# Tuning a minibinder against a Burkholderia kinase

The target is a deoxynucleotide monophosphate kinase from Burkholderia, possibly just one domain of the full protein. The site is a mostly helical surface bordered by loops, and a 92-residue minibinder meets it with its first and third helices.

Target sequence: MTVKRLLLLSGAMRAGKSSVAYALKENHDFSGISSGGYLRTCGKRGAVSDMRSWLQETGDQLDIETDFAWVVDAVTIPAIAASPSVENWLFDAVRKPRQVEHFRAHFGQIVRHVHLSASEDVLRERYVVGVAPGDAAYVAAITHPNEIAARSLGAMADEIFDSTTLRASDIAARIIDAWLGVTHE

Starting binder: SAQALAEIHSAAVNIYIEYLPLERRRAASGGVDSDDDRREFRSLKRRAREAVRALRSGLREIRKNPSSSSDLVRKGYESIMAKLIRAFGLPS

The predicted pose of the binder on its target:
Amino acid sequence: MTVKRLLLLSGAMRAGKSSVAYALKENHDFSGISSGGYLRTCGKRGAVSDMRSWLQETGDQLDIETDFAWVVDAVTIPAIAASPSVENWLFDAVRKPRQVEHFRAHFGQIVRHVHLSASEDVLRERYVVGVAPGDAAYVAAITHPNEIAARSLGAMADEIFDSTTLRASDIAARIIDAWLGVTHE
Amino acid sequence: SAQALAEIHSAAVNIYIEYLPLERRRAASGGVDSDDDRREFRSLKRRAREAVRALRSGLREIRKNPSSSSDLVRKGYESIMAKLIRAFGLPS
Repeated sequence: MTVKRLLLLSGAMRAGKSSVAYALKENHDFSGISSGGYLRTCGKRGAVSDMRSWLQETGDQLDIETDFAWVVDAVTIPAIAASPSVENWLFDAVRKPRQVEHFRAHFGQIVRHVHLSASEDVLRERYVVGVAPGDAAYVAAITHPNEIAARSLGAMADEIFDSTTLRASDIAARIIDAWLGVTHE
Repeated sequence: SAQALAEIHSAAVNIYIEYLPLERRRAASGGVDSDDDRREFRSLKRRAREAVRALRSGLREIRKNPSSSSDLVRKGYESIMAKLIRAFGLPS
């Protein structure tokens, strides 16, 4: 079986998704799949005044139009088809429950969903690093509907890891160890 | 080639995604089409016919080298082909 693993990451912004993704790619032979590249090929760039809002709006519209299936159909299946020798795949930002459902429906038991959490104090401290935004900016960021949805995914994940105390490389190793135990059962 | 198989799938999915807003507009207007919507549908149907042909050709290539990875891609091919056939009334 050429494709052995498809890992879905979720978690609050600053929960450590990028650092865990990096460790998986560098130390555990994972290849990343990004929806951002696909989004940049979509739509007309002059439709919205700034790039950030345009990418978010385009992704929200695709969720509505495709019943959240675009992350599988338009992004993930083509990536796998283009690289048939890659065994371990990482989709490093699922944000909606229906996206996870589509991954499980198409890929079956090779899917594992991991959610990263951290204490609110740690998430806030990580958010203000290098930017120094006010409390209102952080509150606005964490109350955005897409961030609320992303934070909620822990309830459906196969595993939750707390990045408050665990390093990204330790979390990555535990993900692999837990996966090996699941394949024995 | 692997890149060609991926491009066939991507092109087919993109045609279907382009169709979905048109389907929504037609449903919202009770099936009444503007001249622009009729023109758009005909263009999409022509492209969908070509895409289904390419998907069938790609399925033949996939069958030549079966594996569990090729089964996941084949499942995707069959799914999008069925959607295009249904959306545009194409031959099975």

All the structures and binding outcomes here are computed, and none has been measured. Each step makes one mutation in the binder and compares the result with the running best, which at first is the starting design.

## Along helix 1

Binder A2 rests against the target's A82 and P84. Which way is A2P predicted to move affinity?

Upward, and A2P enters the running best. Proline touches the same residues, while binder H9 gains a hydrogen bond to the backbone of target D73. Proline is well tolerated at the start of a helix, and its ring may both steady this end and suit the small nonpolar patch opposite.

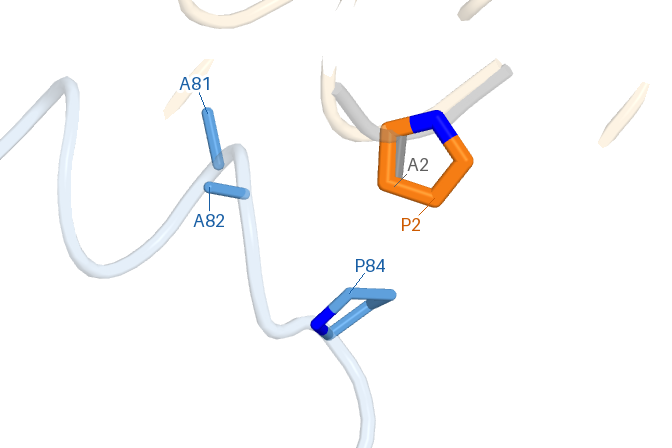
Close-up of A2P with target A81, A82 and P84, showing the old side chain in gray, the new one in orange and the target's residues in blue. Each close-up shows one of several predicted models, with close polar atoms joined by dashes; only those that persist from model to model count as bonds in the text.

Binder I17 lies against the target's L62 and T66. Could I17N cost the binder some of its modelled grip?

Yes, a great deal, and the model can no longer place the binder reliably. Asparagine is similar in size but polar, so it probably makes a poor partner for the leucine and the threonine's methyl group.

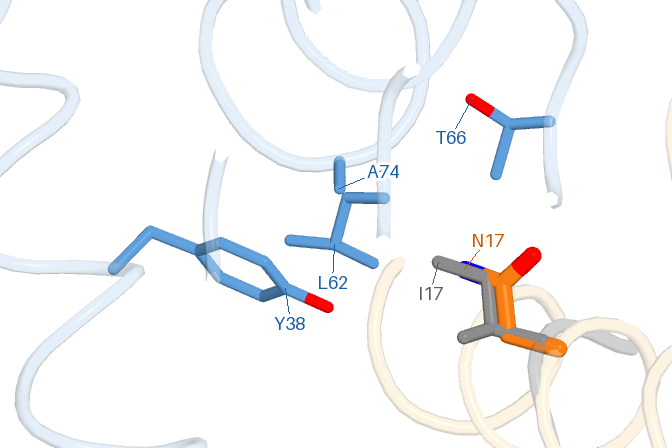
Close-up of I17N, with the variant laid onto the earlier design's pose, showing target Y38, L62, T66 and A74.

Binder H9 touches target D73, I77 and P78, and hydrogen-bonds to the D73 backbone. True or false: H9N is predicted to favor binding?

False; predicted binding falls sharply, and no dependable pose emerges. Asparagine can form hydrogen bonds, but it may lack the reach and flat surface that let histidine bond while covering its neighbors.

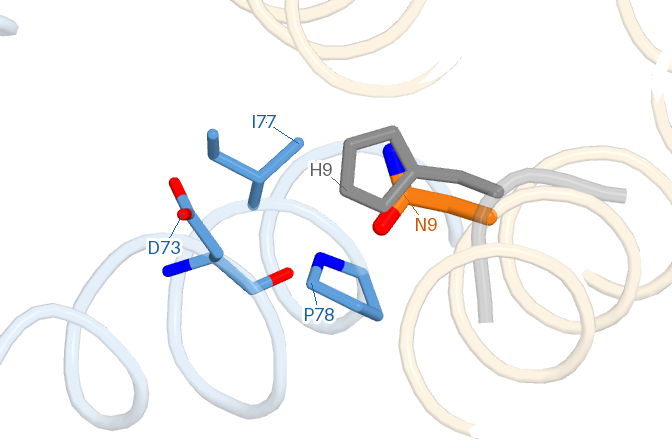
Close-up of H9N with target D73, I77 and P78.

## The edges of the interface

Binder S67, in the loop before helix 3, only grazes the target's M1. How does computed binding shift, if at all, with S67M?

It shifts downward, so serine stays. Methionine finds no lasting partner, binder S68 loses contact with target T2, and H9 loses its hydrogen bond. Serine often caps the start of a helix, so replacing it may unsettle this corner.

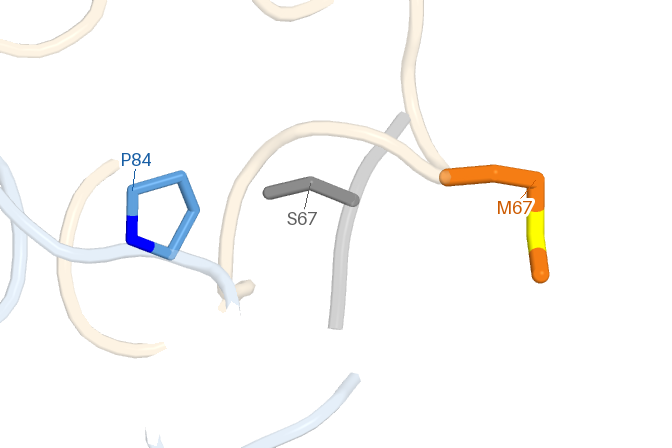
Close-up of S67M with target P84.

Back on helix 1, binder R24 brushes the target's I64 and E65. In which direction would you expect R24E to send affinity?

Downward in the prediction, so arginine stays. Glutamate makes no consistent contact with the target. A likely explanation is that it puts a negative charge near the acidic E65, where a positive one had been.

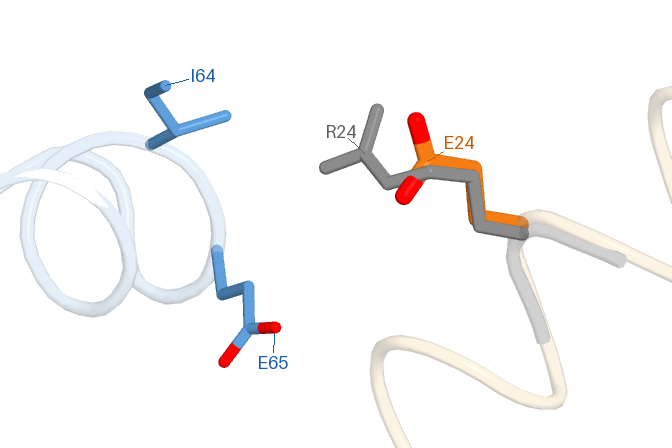
Close-up of R24E with target I64 and E65.

## Helix 3 opposite the target's H106

Binder K75 lies along target H106 and hydrogen-bonds to the backbones of A105 and H106. Might K75Y loosen the predicted hold?

Yes, severely, and the binder's placement becomes uncertain. Lysine brings an amino group to backbone carbonyls on a flexible arm, an arrangement that a stiff, uncharged tyrosine probably cannot copy.

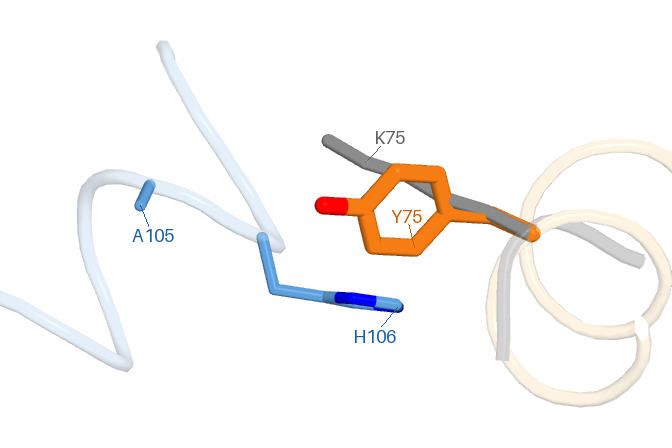
Close-up of K75Y, with the variant laid onto the earlier design's pose, showing target A105 and H106.

K75L puts an aliphatic side chain in place of the same lysine, next to target A105 and H106. Is it true that this favors binding in the model?

No, it is predicted to disfavor binding, though less than tyrosine does. Leucine only skims H106, the hydrogen bonds from this position disappear, and binder H9 loses its own. Both replacements suggest that lysine's charged tip matters, so it stays.

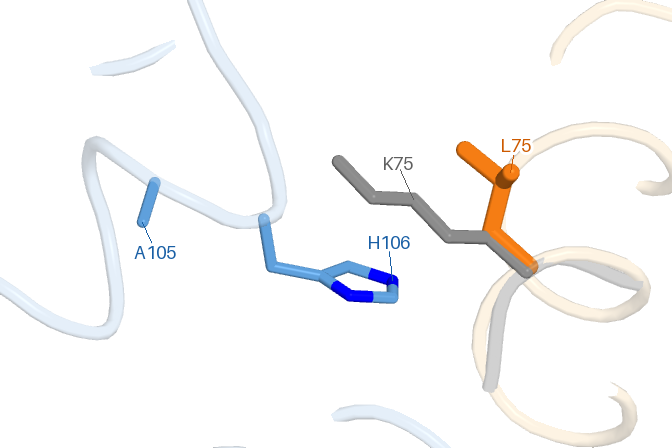
Close-up of K75L with target A105 and H106.

## The first turns of helix 1

H9W enlarges the binder ring that sits against target D73, I77 and P78. What happens to predicted binding?

It drops steeply, with no trustworthy pose. Tryptophan has a hydrogen-bond donor too, but its double ring may be too bulky to present that donor to the D73 backbone.

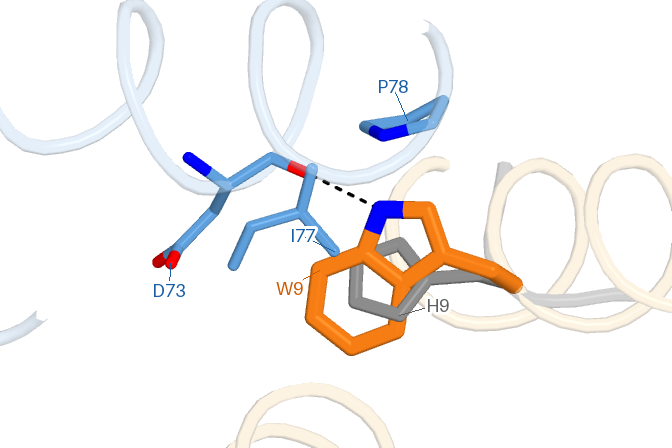
Close-up of H9W with target D73, I77 and P78.

H9F offers those same target residues a ring closer to histidine in size. Does expected affinity rise, fall or hold?

It falls a long way. Phenylalanine still touches D73, I77 and P78, but cannot make the hydrogen bond. Binder I17 loses contact with target L62, and new bonds from binder R24 to the backbones of target I64 and E65 do not make up the difference. Together, the H9 variants suggest that this spot needs a compact ring with a donor, so histidine stays.

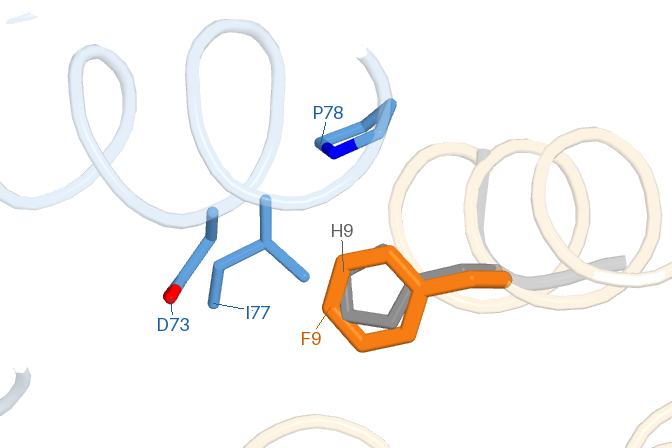
Close-up of H9F with target D73, I77 and P78.

Binder P2 now nestles against target A82 and P84. Could P2H weaken the computed grip?

Yes, greatly, and the model settles on no convincing pose. Alanine and proline both fit here, so histidine is perhaps too large or too polar for the patch.

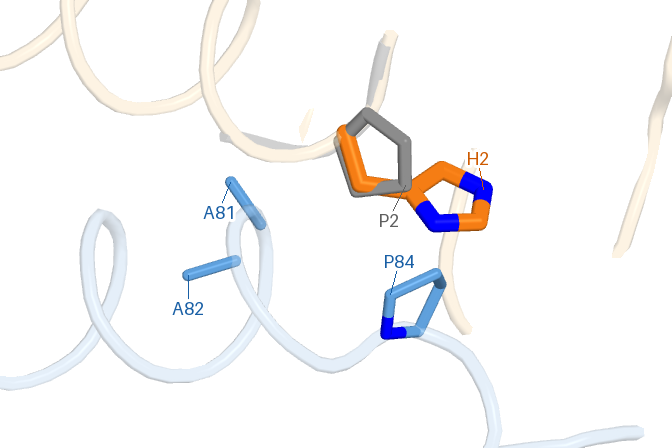
Close-up of P2H with target A81, A82 and P84.

## The start of helix 3

Binder S68 touches the target's T2. True or false: the model favors S68F over the running best?

False; predicted binding is about the same, and the mutation is not carried forward. Phenylalanine reaches target M1 and I110 instead of T2. It seems to trade one peripheral contact for others of similar worth.

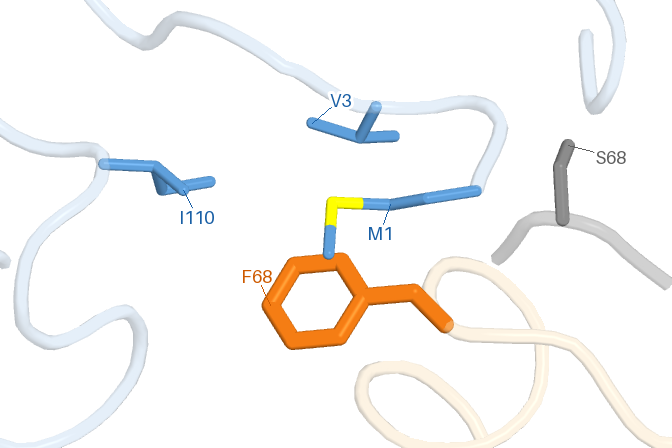
Close-up of S68F, with the old binder laid onto the new pose, showing target M1, V3 and I110.

Binder L72 leans on target F107 and has a backbone hydrogen bond to H106. How, if at all, does L72K change modelled binding?

It weakens it drastically. The binder adopts a different pose, in which lysine has no stable contact with the target. Burying a charge against F107 is probably too costly for the original arrangement to survive.

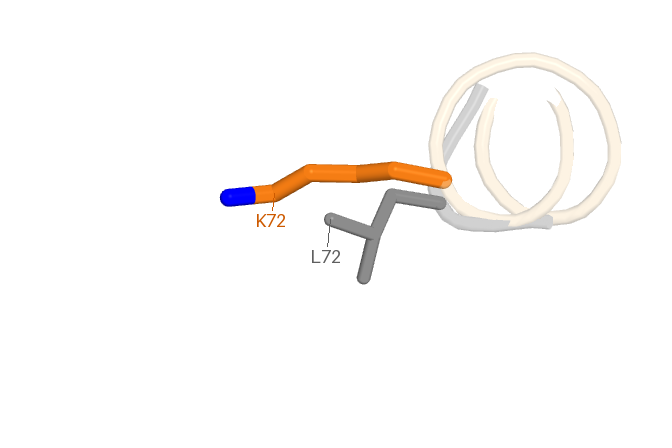
Close-up of L72K, with the old binder laid onto the new pose.

## Helix 1 opposite the target's L62 to T66

R24M removes the charge from the binder residue that lightly touches target I64 and E65. Which direction does predicted affinity take?

Steeply downward, and the pose becomes unreliable. Losing the attraction to E65 may contribute, but such slight contacts do not explain why methionine fares even worse than glutamate.

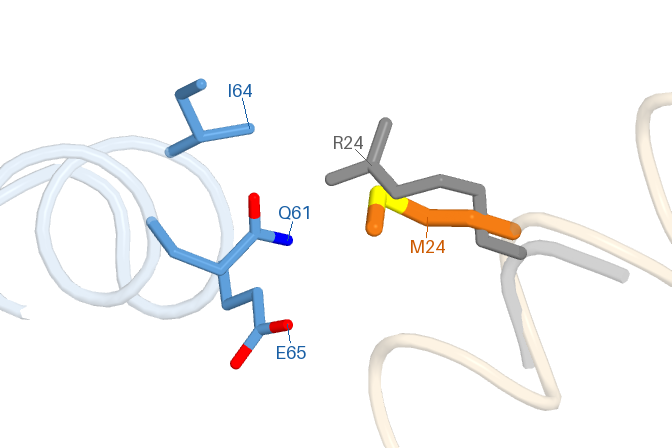
Close-up of R24M with target Q61, I64 and E65.

R24K gives that same position, beside target I64 and E65, a different basic side chain. Would it cost any predicted grip?

No, the modelled grip stays much as before, and arginine is kept. Lysine holds no persistent contact, yet it preserves what glutamate and methionine lose. This suggests that positive charge matters here more than a precise fit.

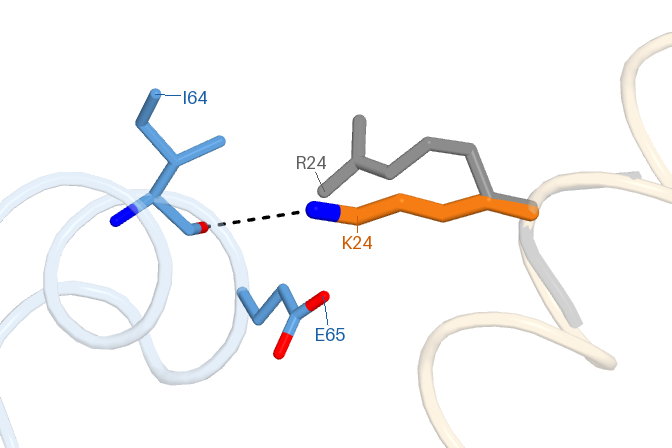
Close-up of R24K with target I64 and E65.

I17V trims a carbon from the binder side chain that meets target L62 and T66. Is it true or false that this helps computed binding?

False; predicted binding suffers badly, and the model cannot dock the variant with any certainty. Valine is still nonpolar and branched, but may be too short to fill the space. Read alongside I17N, this points to a need for both hydrophobicity and reach.

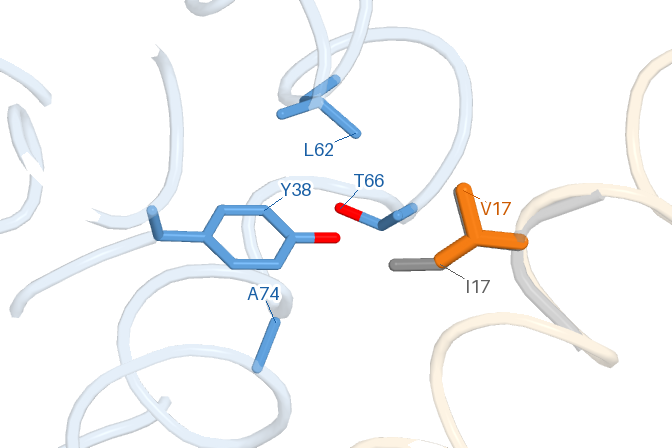
Close-up of I17V, with the variant laid onto the earlier design's pose, showing target Y38, L62, T66 and A74.

Binder P21 sits against the target's E65. Where does predicted binding go with P21R?

It goes up, and P21R joins A2P in the running best. Arginine keeps the contact with E65 and adds a salt bridge to it, although binder H9 no longer touches target P78. The charge pairing is the likely benefit, and removing a proline from within the helix may also help.

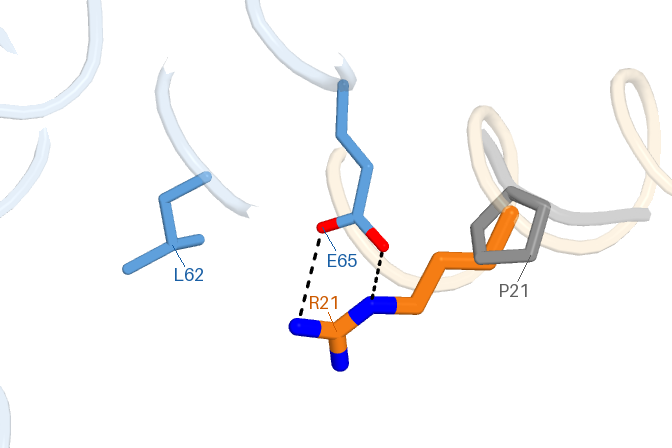
Close-up of P21R with target L62 and E65.

## What this target wants from a binder

The best design overall is A2P+P21R, with a confidently modelled interface and predicted binding far better than that of the start.

Final binder: SPQALAEIHSAAVNIYIEYLRLERRRAASGGVDSDDDRREFRSLKRRAREAVRALRSGLREIRKNPSSSSDLVRKGYESIMAKLIRAFGLPS

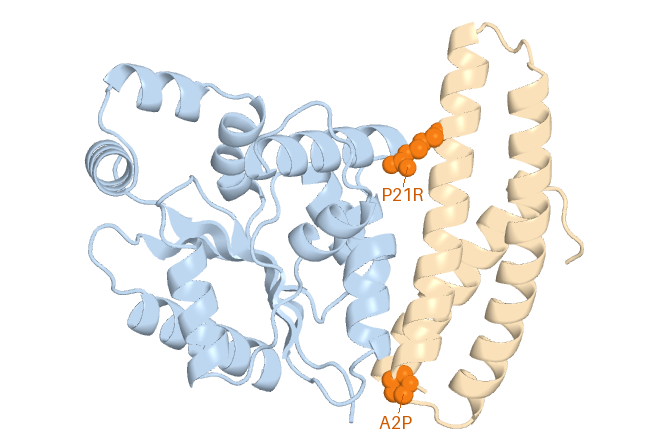
The whole final complex, with the target in pale blue, the binder in pale orange and the side chains that differ from the start as orange spheres.

On the binder's helix 1, the predictions favor proline at position 2 against target A82 and P84, histidine at 9 bonding to the D73 backbone, and isoleucine at 17 against L62 and T66. Near the target's E65 they favor positive charge: arginine at 21, and arginine or lysine at 24.

Around helix 3, they favor serine at 67, leucine at 72 against target F107, and lysine at 75 reaching the backbones of A105 and H106. Position 68 accepts serine or phenylalanine. The modelled interface also includes binder N14 bonding to target Y38, binder K83 pairing with target D73, and nonpolar contacts from binder A6, V13, L20 and V73, though no step tests these.

The predictions argue against a bulky polar residue at binder position 2, a shorter or polar one at 17, a charge at 72, and removing the positive charge at 24 or 75. They also discourage replacing H9, even with a ring that touches the same target residues.